The target is a core-binding (CB) domain-containing protein from Streptomyces niveus.

Target sequence: MGLEVGTPFLISPLFEYDVVLNGFFQSPGMRMRAVNTQFGYARDLAAFLTFLWASRRRKGWRDAVEEDHLAYLVWRRRDDDGPRIAGATWNREVAGVDAFYQWAVRSGHVPTGPIPKVAR

Starting nanobody, numbered sequentially rather than by an antibody scheme: QVQLQESGGGLVQPGGSLRLSCAASGSISSVNIVGWYRQTPGNQRELVATINSADDTKYADSLKGRFTISRENAENTVYLQMNSLKPEDTAIYYCKYIGLYRSGTVAEYWGQGTQVTVSS

In silico complex, binder last:
């Protein structure tokens, strides 16, 4: 997958570069973060988006709703076939996906994200 | 690690049929996407079809009526049935596997490719 020097980016299974989605990695807030943090966010976001494609009828990030996030939570934490990660690990991973959606809402790209405000 | 072995390619006359196979072995994830892609000299690989771990399929628009992707989970094998072949279908066909693993890692693997030649 094509990662530029110092800045991660994501490409879809259809080899599509989503300019809006990757604007998150070009945002001032992201560019000021340490490189390891940027790649951690990219990894966590890629995992969520891959889950949407593989298990949620190929939904894109714009179409994700709370039900999709709940399904991912169940798979990550509670599903017998999933990784059953610790709560602290989940909170860290969800923070990265949540940061993307907060940026997307602030930037006017979606009206809301799939992560409930109360769950934060 | 995932290893992919493509087979089923060859020379066929226009109007003919071929069935490609992609056998996957190694660390297979329960959340995955398998796709067929093709490449002609001097061009980028292009999508042919994908199938996800829930058996949801996606085809390139121009190929939907002629090609069918399917999965045999007991053998970790994905098939591409190609009917009504045309000279423009001549290409190297590649299998790609995308897995979401328990570690939270998304990993991508490519096969070595199989040649399909449609010629009189």
């Amino acid at each position: 997958m094509g990662l530029e020097v110092g800045t991660p980016f994501l490409i879809s299974p259809l080899f599509e570069y989503d300019v809006v989605l990757n604007g998150f990695f070009q945002s001032p807030g992201m560019r000021m973060r340490a490189v390891n943090t940027q790649f951690g966010y990219a990894r966590d976001l890629a995992a969520f988006l891959t889950f949407l494609w593989a298990s949620r009828r190929r939904k894109g990030w714009r179409d994700a709703v709370e039900e999709d996030h709940l399904a991912y939570l169940v798979w990550r934490r509670r599903d017998d076939d999933g990784p059953r990660i610790a709560g602290a690990t989940w909170n860290r991973e969800v923070a990265g996906v949540d940061a993307f959606y907060q940026w997307a809402v602030r930037s006017g790209h979606v009206p809301t994200g799939p992560i409930p405000k109360v769950a934060r | 690690q995932v290893q992919l072995q493509e087979s089923g390619g060859g020379l066929v006359q226009p109007g003919g049929s071929l069935r490609l196979s992609c056998a996957a072995s190694g660390s297979i994830s329960s959340v995955n996407i398998v796709g067929w892609y093709r490449q002609t000299p001097g061009n980028q690989r292009e999508l042919v079809a994908t199938i996800n771990s829930a058996d949801d399929t996606k085809y390139a628009d121009s190929l939907k009526g002629r090609f069918t992707i399917s999965r045999e989970n007991a053998e970790n094998t994905v098939y591409l049935q190609m009917n009504s072949l045309k000279p423009e279908d001549t290409a190297i066909y590649y299998c790609k596997y995308i897995g979401l693993y328990r570690s939270g890692t998304v990993a991508e693997y490519w096969g070595q490719g199989t040649q399909v030649t449609v010629s009189s």

All structures and effects described here come from computation, and none has been measured in an experiment.

## Variant 1: L100F

The substitution L100F, in the binder's CDR3, has a strongly negative predicted effect. Leu100 rests against Ala47, Phe51 and Trp75, a hydrophobic patch on the target's helices. Phenylalanine is also hydrophobic, yet the variant has no reliable modelled pose. The larger, flatter side chain may be hard to accommodate in the loop as it stands.

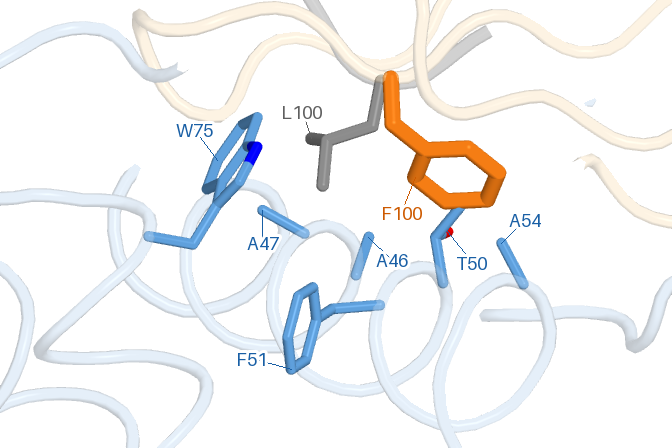
L100F beside target Ala47, Phe51 and Trp75, with the old side chain gray, the new one orange and the target's residues blue. Here and below, any dashes link polar atoms that lie close in one sampled model; the text goes by what most predictions agree on, which may be fewer bonds.

## Variant 2: K58V and G104E

Pairing K58V in CDR2 with G104E in CDR3 gives a large negative predicted effect. In the incumbent, still the starting design, Lys58 lies against target Arg58, while Gly104 grazes target Arg43, Ala47 and Arg76. A glutamate near arginines sounds attractive, but the variant cannot be placed with confidence, and either substitution could be responsible.

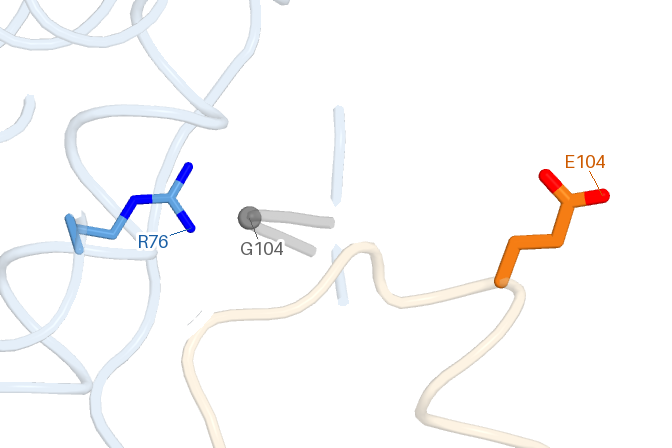
G104E next to target Arg76.

## Variant 3: I33F

For I33F, in CDR1, the predicted effect is strongly negative. The binder's Ile33 packs against Trp53 and Ala54 on a target helix. No dependable pose emerges with phenylalanine, which suggests that this site suits a compact, branched side chain better than a ring.

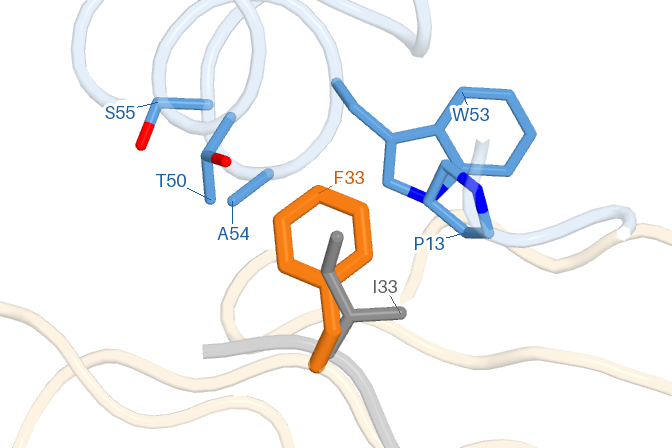
I33F with target Pro13, Trp53 and Ala54.

## Variant 4: K58Y and R102Y

Together, K58Y and R102Y have a sharply negative predicted effect. The binder's Lys58 contacts target Arg58. Its Arg102, in CDR3, leans on target Pro83 and hydrogen-bonds to the backbone of target Gly82, while its own backbone bonds to target Arg76. Two flexible, charged side chains become aromatic at once, and without a trustworthy pose their effects cannot be separated.

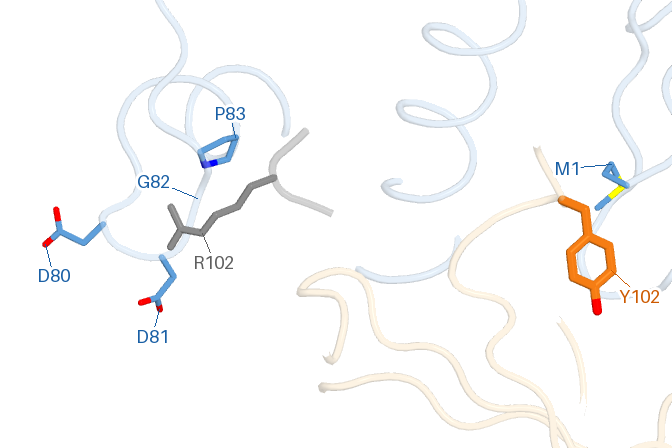
R102Y near target Asp81, Gly82 and Pro83.

## Variant 5: S53F

The predicted effect of S53F, in CDR2, is large and negative. The binder's small, polar Ser53 only brushes target Ala54 and Ser55. A light contact need not mean spare room: the variant has no reliable pose, perhaps because the ring crowds the target helix or disturbs its own loop.

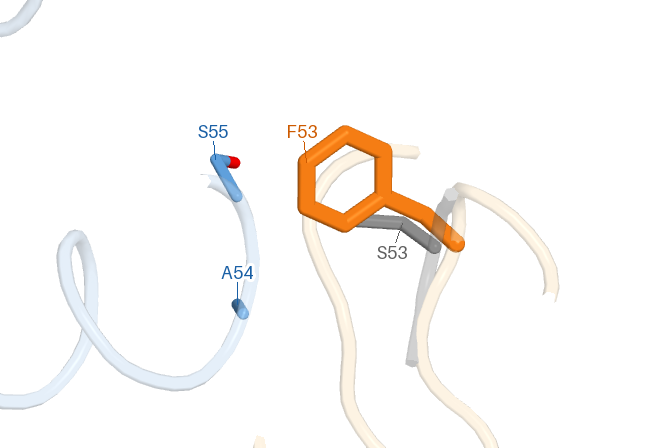
S53F beside target Ala54 and Ser55.

## Variant 6: K58Q and L100M

Combining K58Q with L100M is strongly negative in the prediction. Glutamine removes the binder's charge beside target Arg58, and methionine replaces the branched leucine on target Ala47, Phe51 and Trp75 with a more flexible chain. Both substitutions look mild, but the modelled complex becomes uncertain, and neither can be blamed alone.

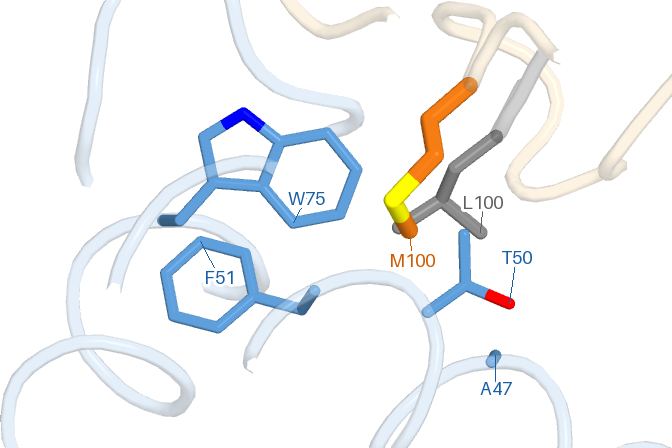
L100M among target Ala47, Thr50, Phe51 and Trp75.

## Variant 7: I33W

I33W produces a large negative predicted effect. The isoleucine that meets target Trp53 and Ala54 gives way to the largest side chain, and no convincing pose remains. With phenylalanine faring similarly, limited space is a reasonable inference.

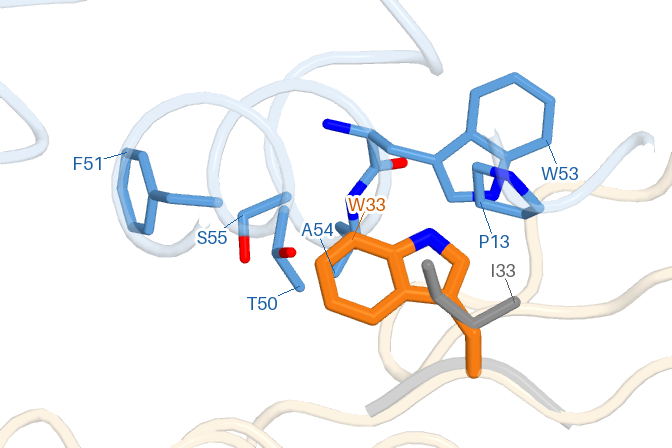
I33W near target Thr50, Trp53 and Ala54.

## Variant 8: G104Q

With G104Q, the predicted effect is strongly negative. The binder's Gly104 makes only glancing contact with target Arg43, Ala47 and Arg76, yet replacing it is enough to leave the pose uncertain. Glycine fits tight spaces and permits unusual backbone angles, and CDR3 may need either property here. That would also fit the variant containing G104E.

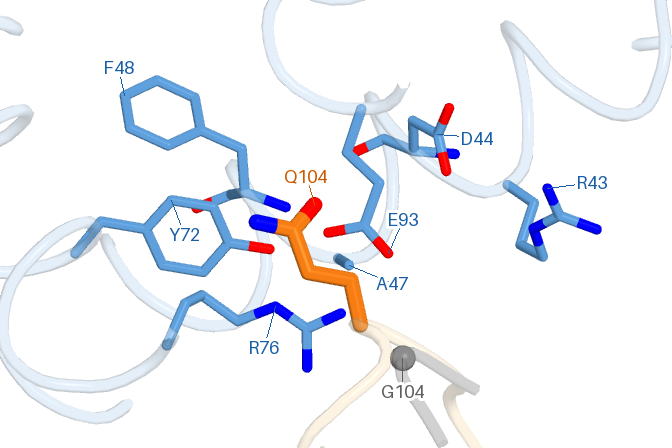
G104Q among target Arg43, Ala47, Tyr72 and Arg76.

## Variant 9: A54E

A54E, in CDR2, has a positive predicted effect. The binder's alanine scarcely reaches the target's Ala54, whereas the longer glutamate packs against target Ser55. Elsewhere, binder Arg102 trades its hydrogen bond to the backbone of target Gly82 for one to the backbone of target Trp75. The added reach plausibly helps, although no salt bridge appears. This variant becomes the incumbent.

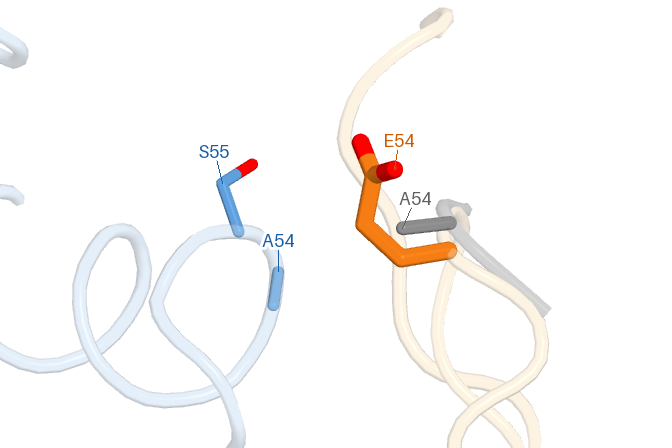
A54E beside target Ala54 and Ser55.

## Variant 10: L100F

On the incumbent carrying Glu54, L100F has a strongly negative predicted effect. Leucine still sits on target Ala47, Phe51 and Trp75, and phenylalanine again leaves no dependable pose. The improvement in CDR2 evidently does not make this CDR3 substitution acceptable.

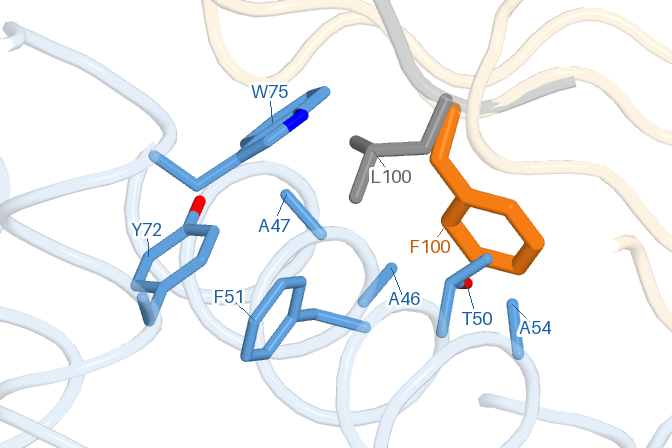
L100F with target Ala47, Phe51, Tyr72 and Trp75.

## Variant 11: S103D

The predicted effect of S103D, in CDR3, is positive. The backbone of binder Ser103 hydrogen-bonds to target Arg76, whereas Asp103 only skims that residue. Meanwhile, binder Ser53 gains a backbone-to-backbone hydrogen bond with target Ala54. A negative charge near arginine may be favorable, but no salt bridge is modelled, and the local contacts do not explain the gain. Asp103 joins Glu54 in the incumbent.

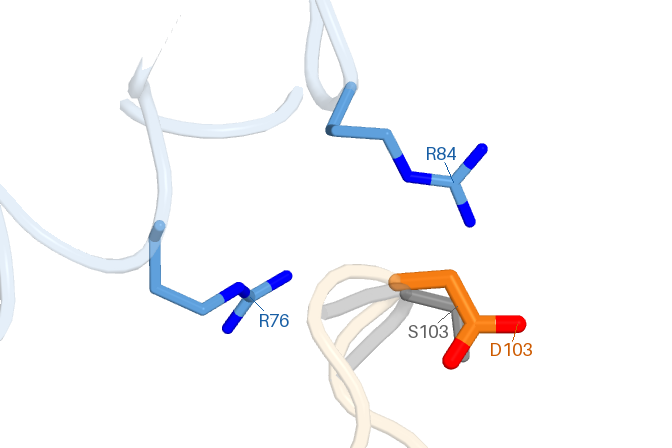
S103D near target Arg76 and Arg84.

## Variant 12: L100F

With Glu54 and Asp103 both in the binder, L100F gives a large negative predicted effect. Leucine's packing on target Ala47, Phe51 and Trp75 once more gives way to an uncertain pose. As a lone substitution, phenylalanine has now fared poorly in three backgrounds.

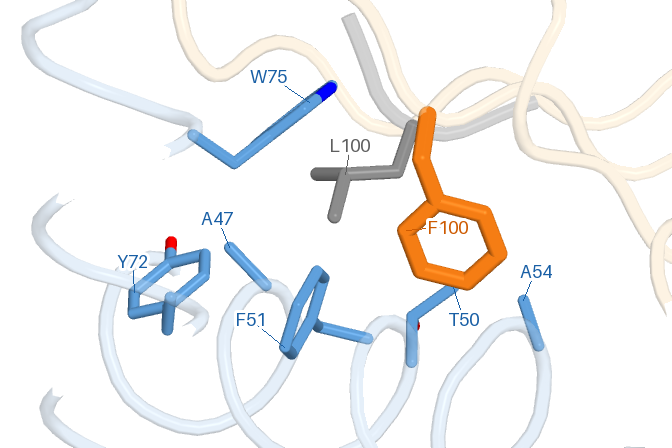
L100F beside target Ala47, Thr50, Phe51 and Trp75.

## Variant 13: K58D

For K58D, the predicted effect is essentially neutral. The incumbent's Lys58 packs against target Leu14 and Arg58, bringing two positive charges close together. Aspartate turns that pairing into a salt bridge, and binder Ile33 picks up contact with target Pro13.

However, position 58 loses its contact with target Leu14, binder Asp56 loses its own salt bridge to target Arg58, and binder Asn52 loses its hydrogen bond to the backbone of target Ala54. Gains and losses appear to cancel, and the incumbent keeps Lys58.

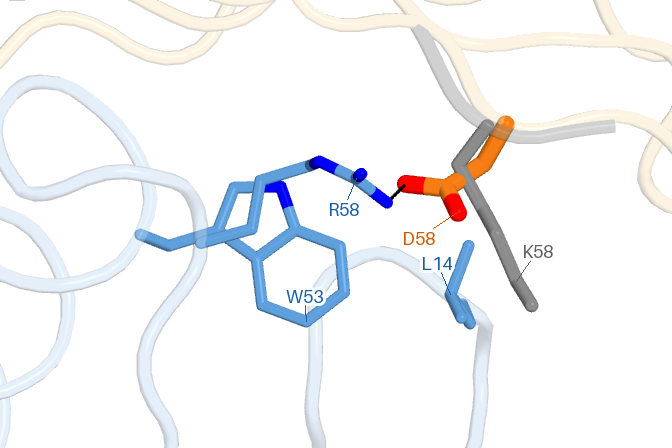
K58D with target Leu14, Trp53 and Arg58.

## Variant 14: L100F and Y101T

Made together, the CDR3 substitutions L100F and Y101T have a positive predicted effect. Phe100 keeps leucine's contacts with target Ala47, Phe51 and Trp75 and adds target Thr50. Binder Tyr101 only grazes target Trp75, and Thr101 has no steady contact with the target. Binder Arg102 loses its packing on target Trp75 and its backbone hydrogen bond to target Arg76, which now bonds to the backbone of binder Gly104. Binder Glu108 gains contact with target Met1, and the charge of binder Lys58 no longer sits close to that of target Arg58.

This variant differs from variant 12 only by Y101T, so that substitution is what makes Phe100 acceptable here. Perhaps a smaller neighbor lets the loop settle around the ring. Whether Thr101 would help alone is untested. Both substitutions enter the incumbent.

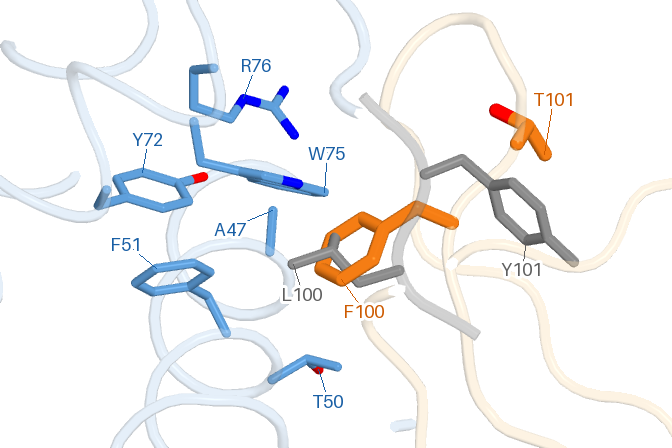
L100F and Y101T with target Ala47, Thr50, Phe51 and Trp75.

## Variant 15: D56Y

D56Y, in CDR2, has a strongly negative predicted effect. The binder's Asp56 forms a salt bridge with Arg58 in a target loop. Tyrosine is bulkier and cannot supply the charge, and either difference may explain why no reliable pose is found.

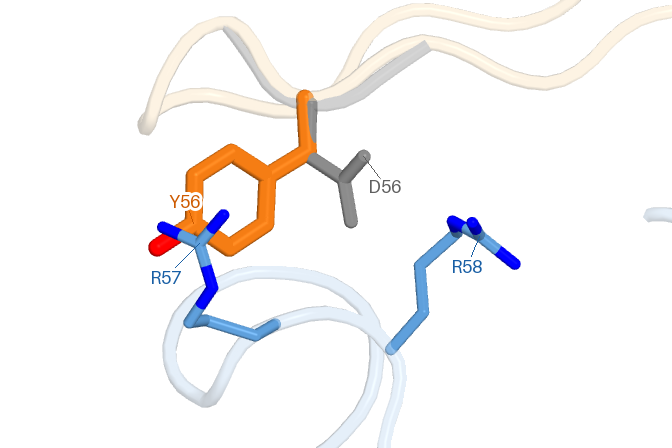
D56Y beside target Arg57 and Arg58.

## Variant 16: D56W

The predicted effect of D56W is also large and negative. Tryptophan can stack against arginine in principle, but exchanging the salt bridge to target Arg58 for that possibility leaves the pose uncertain. The two aromatic substitutions suggest a preference for a small acidic residue, without separating size from charge.

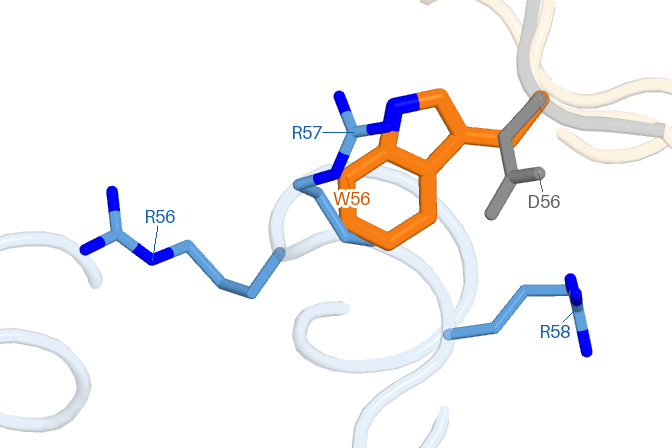
D56W near target Arg56, Arg57 and Arg58.

## Variant 17: I33T

I33T has a negative predicted effect, though a smaller one than the aromatic substitutions at this position. Threonine keeps the contact with target Trp53 but loses the one with target Ala54. It is branched like isoleucine but shorter and more polar, so it probably fills the site less well. The incumbent retains Ile33.

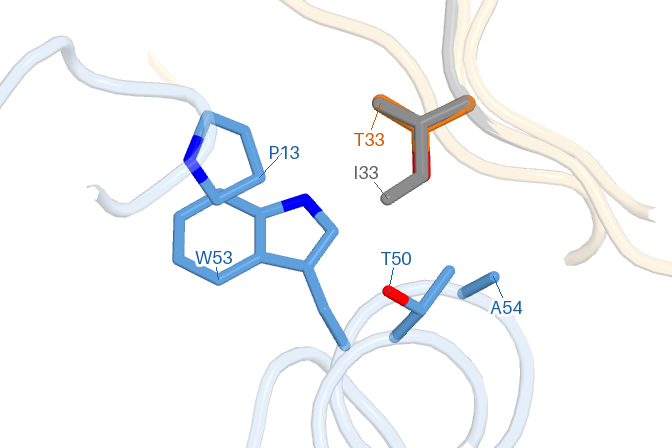
I33T with target Pro13, Thr50, Trp53 and Ala54.

## Variant 18: E54A and F100L

Restoring two starting residues through E54A and F100L gives a strongly negative predicted effect. The incumbent's Glu54 packs against target Ser55 and hydrogen-bonds to the backbone of target Arg57, whereas alanine merely brushes target Ala54. Leu100 touches the same target residues as Phe100, but the backbone bond from binder Gly104 to target Arg76 disappears.

New hydrogen bonds from binder Ser30 to target Trp75 and Asp81 do not compensate, nor does packing of binder Val31 on target Phe51. Losing the glutamate's contacts plausibly contributes, but the cost cannot be divided between the two reversions. Neither is kept.

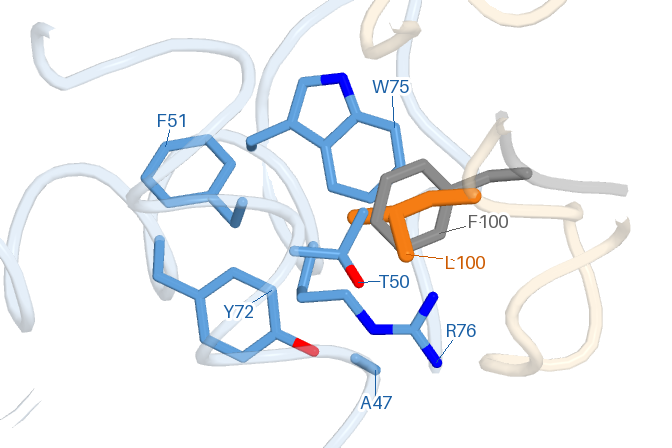
F100L among target Ala47, Thr50, Phe51 and Trp75.

## Variant 19: K96I

For K96I, at the base of CDR3, the predicted effect is sharply negative. The binder's Lys96 makes only slight contact with target Phe15. Isoleucine might seem a better partner for that ring, but the variant has no trustworthy pose. So slight a contact does not explain the result, and the lysine may instead help support the loop.

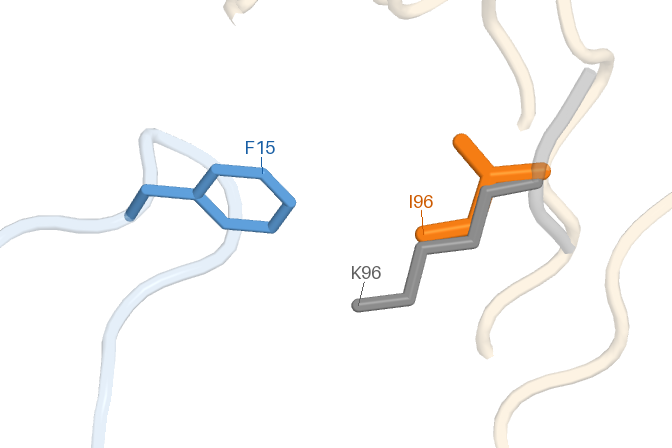
K96I next to target Phe15.

## The final design and what the target favors

The best design overall is variant 14, carrying A54E, L100F, Y101T and S103D. It is predicted to be far better than the start, and its interface is modelled with confidence.

Final sequence: QVQLQESGGGLVQPGGSLRLSCAASGSISSVNIVGWYRQTPGNQRELVATINSEDDTKYADSLKGRFTISRENAENTVYLQMNSLKPEDTAIYYCKYIGFTRDGTVAEYWGQGTQVTVSS

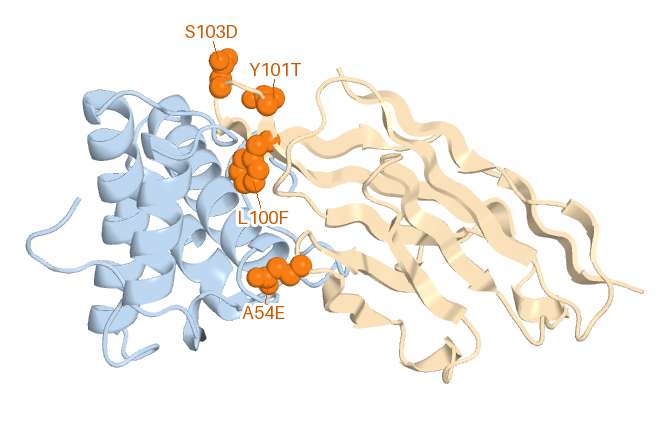
The whole final complex, with the target pale blue, the binder pale orange and the side chains that differ from the start as orange spheres.

On the target's helices, the predictions favor closely fitted hydrophobic side chains. Binder position 100 covers target Ala47, Thr50, Phe51 and Trp75, where leucine serves and phenylalanine is favored only alongside Thr101. Binder Ile33 suits target Trp53 and Ala54 better than an aromatic residue or threonine does. The binder's Val31 and Val106 extend the helix contacts, while its Tyr37, Leu47, Ile98 and Trp110 meet the target loop from Pro13 to Phe15, though none of these is varied.

Along target residues 53 to 58, the predictions favor a polar, partly acidic CDR2: Asn52 and Ser53 for hydrogen bonds to the target backbone, Glu54 to reach target Ser55 and Arg57, and Asp56 to pair with target Arg58. Another acid at binder position 58 brings no net gain. In CDR3, they favor aspartate at 103 and glycine at 104.

The predictions argue against aromatic residues at binder positions 33, 53 and 56, and against treating the binder's lightly contacting Gly104 and Lys96 as free to change.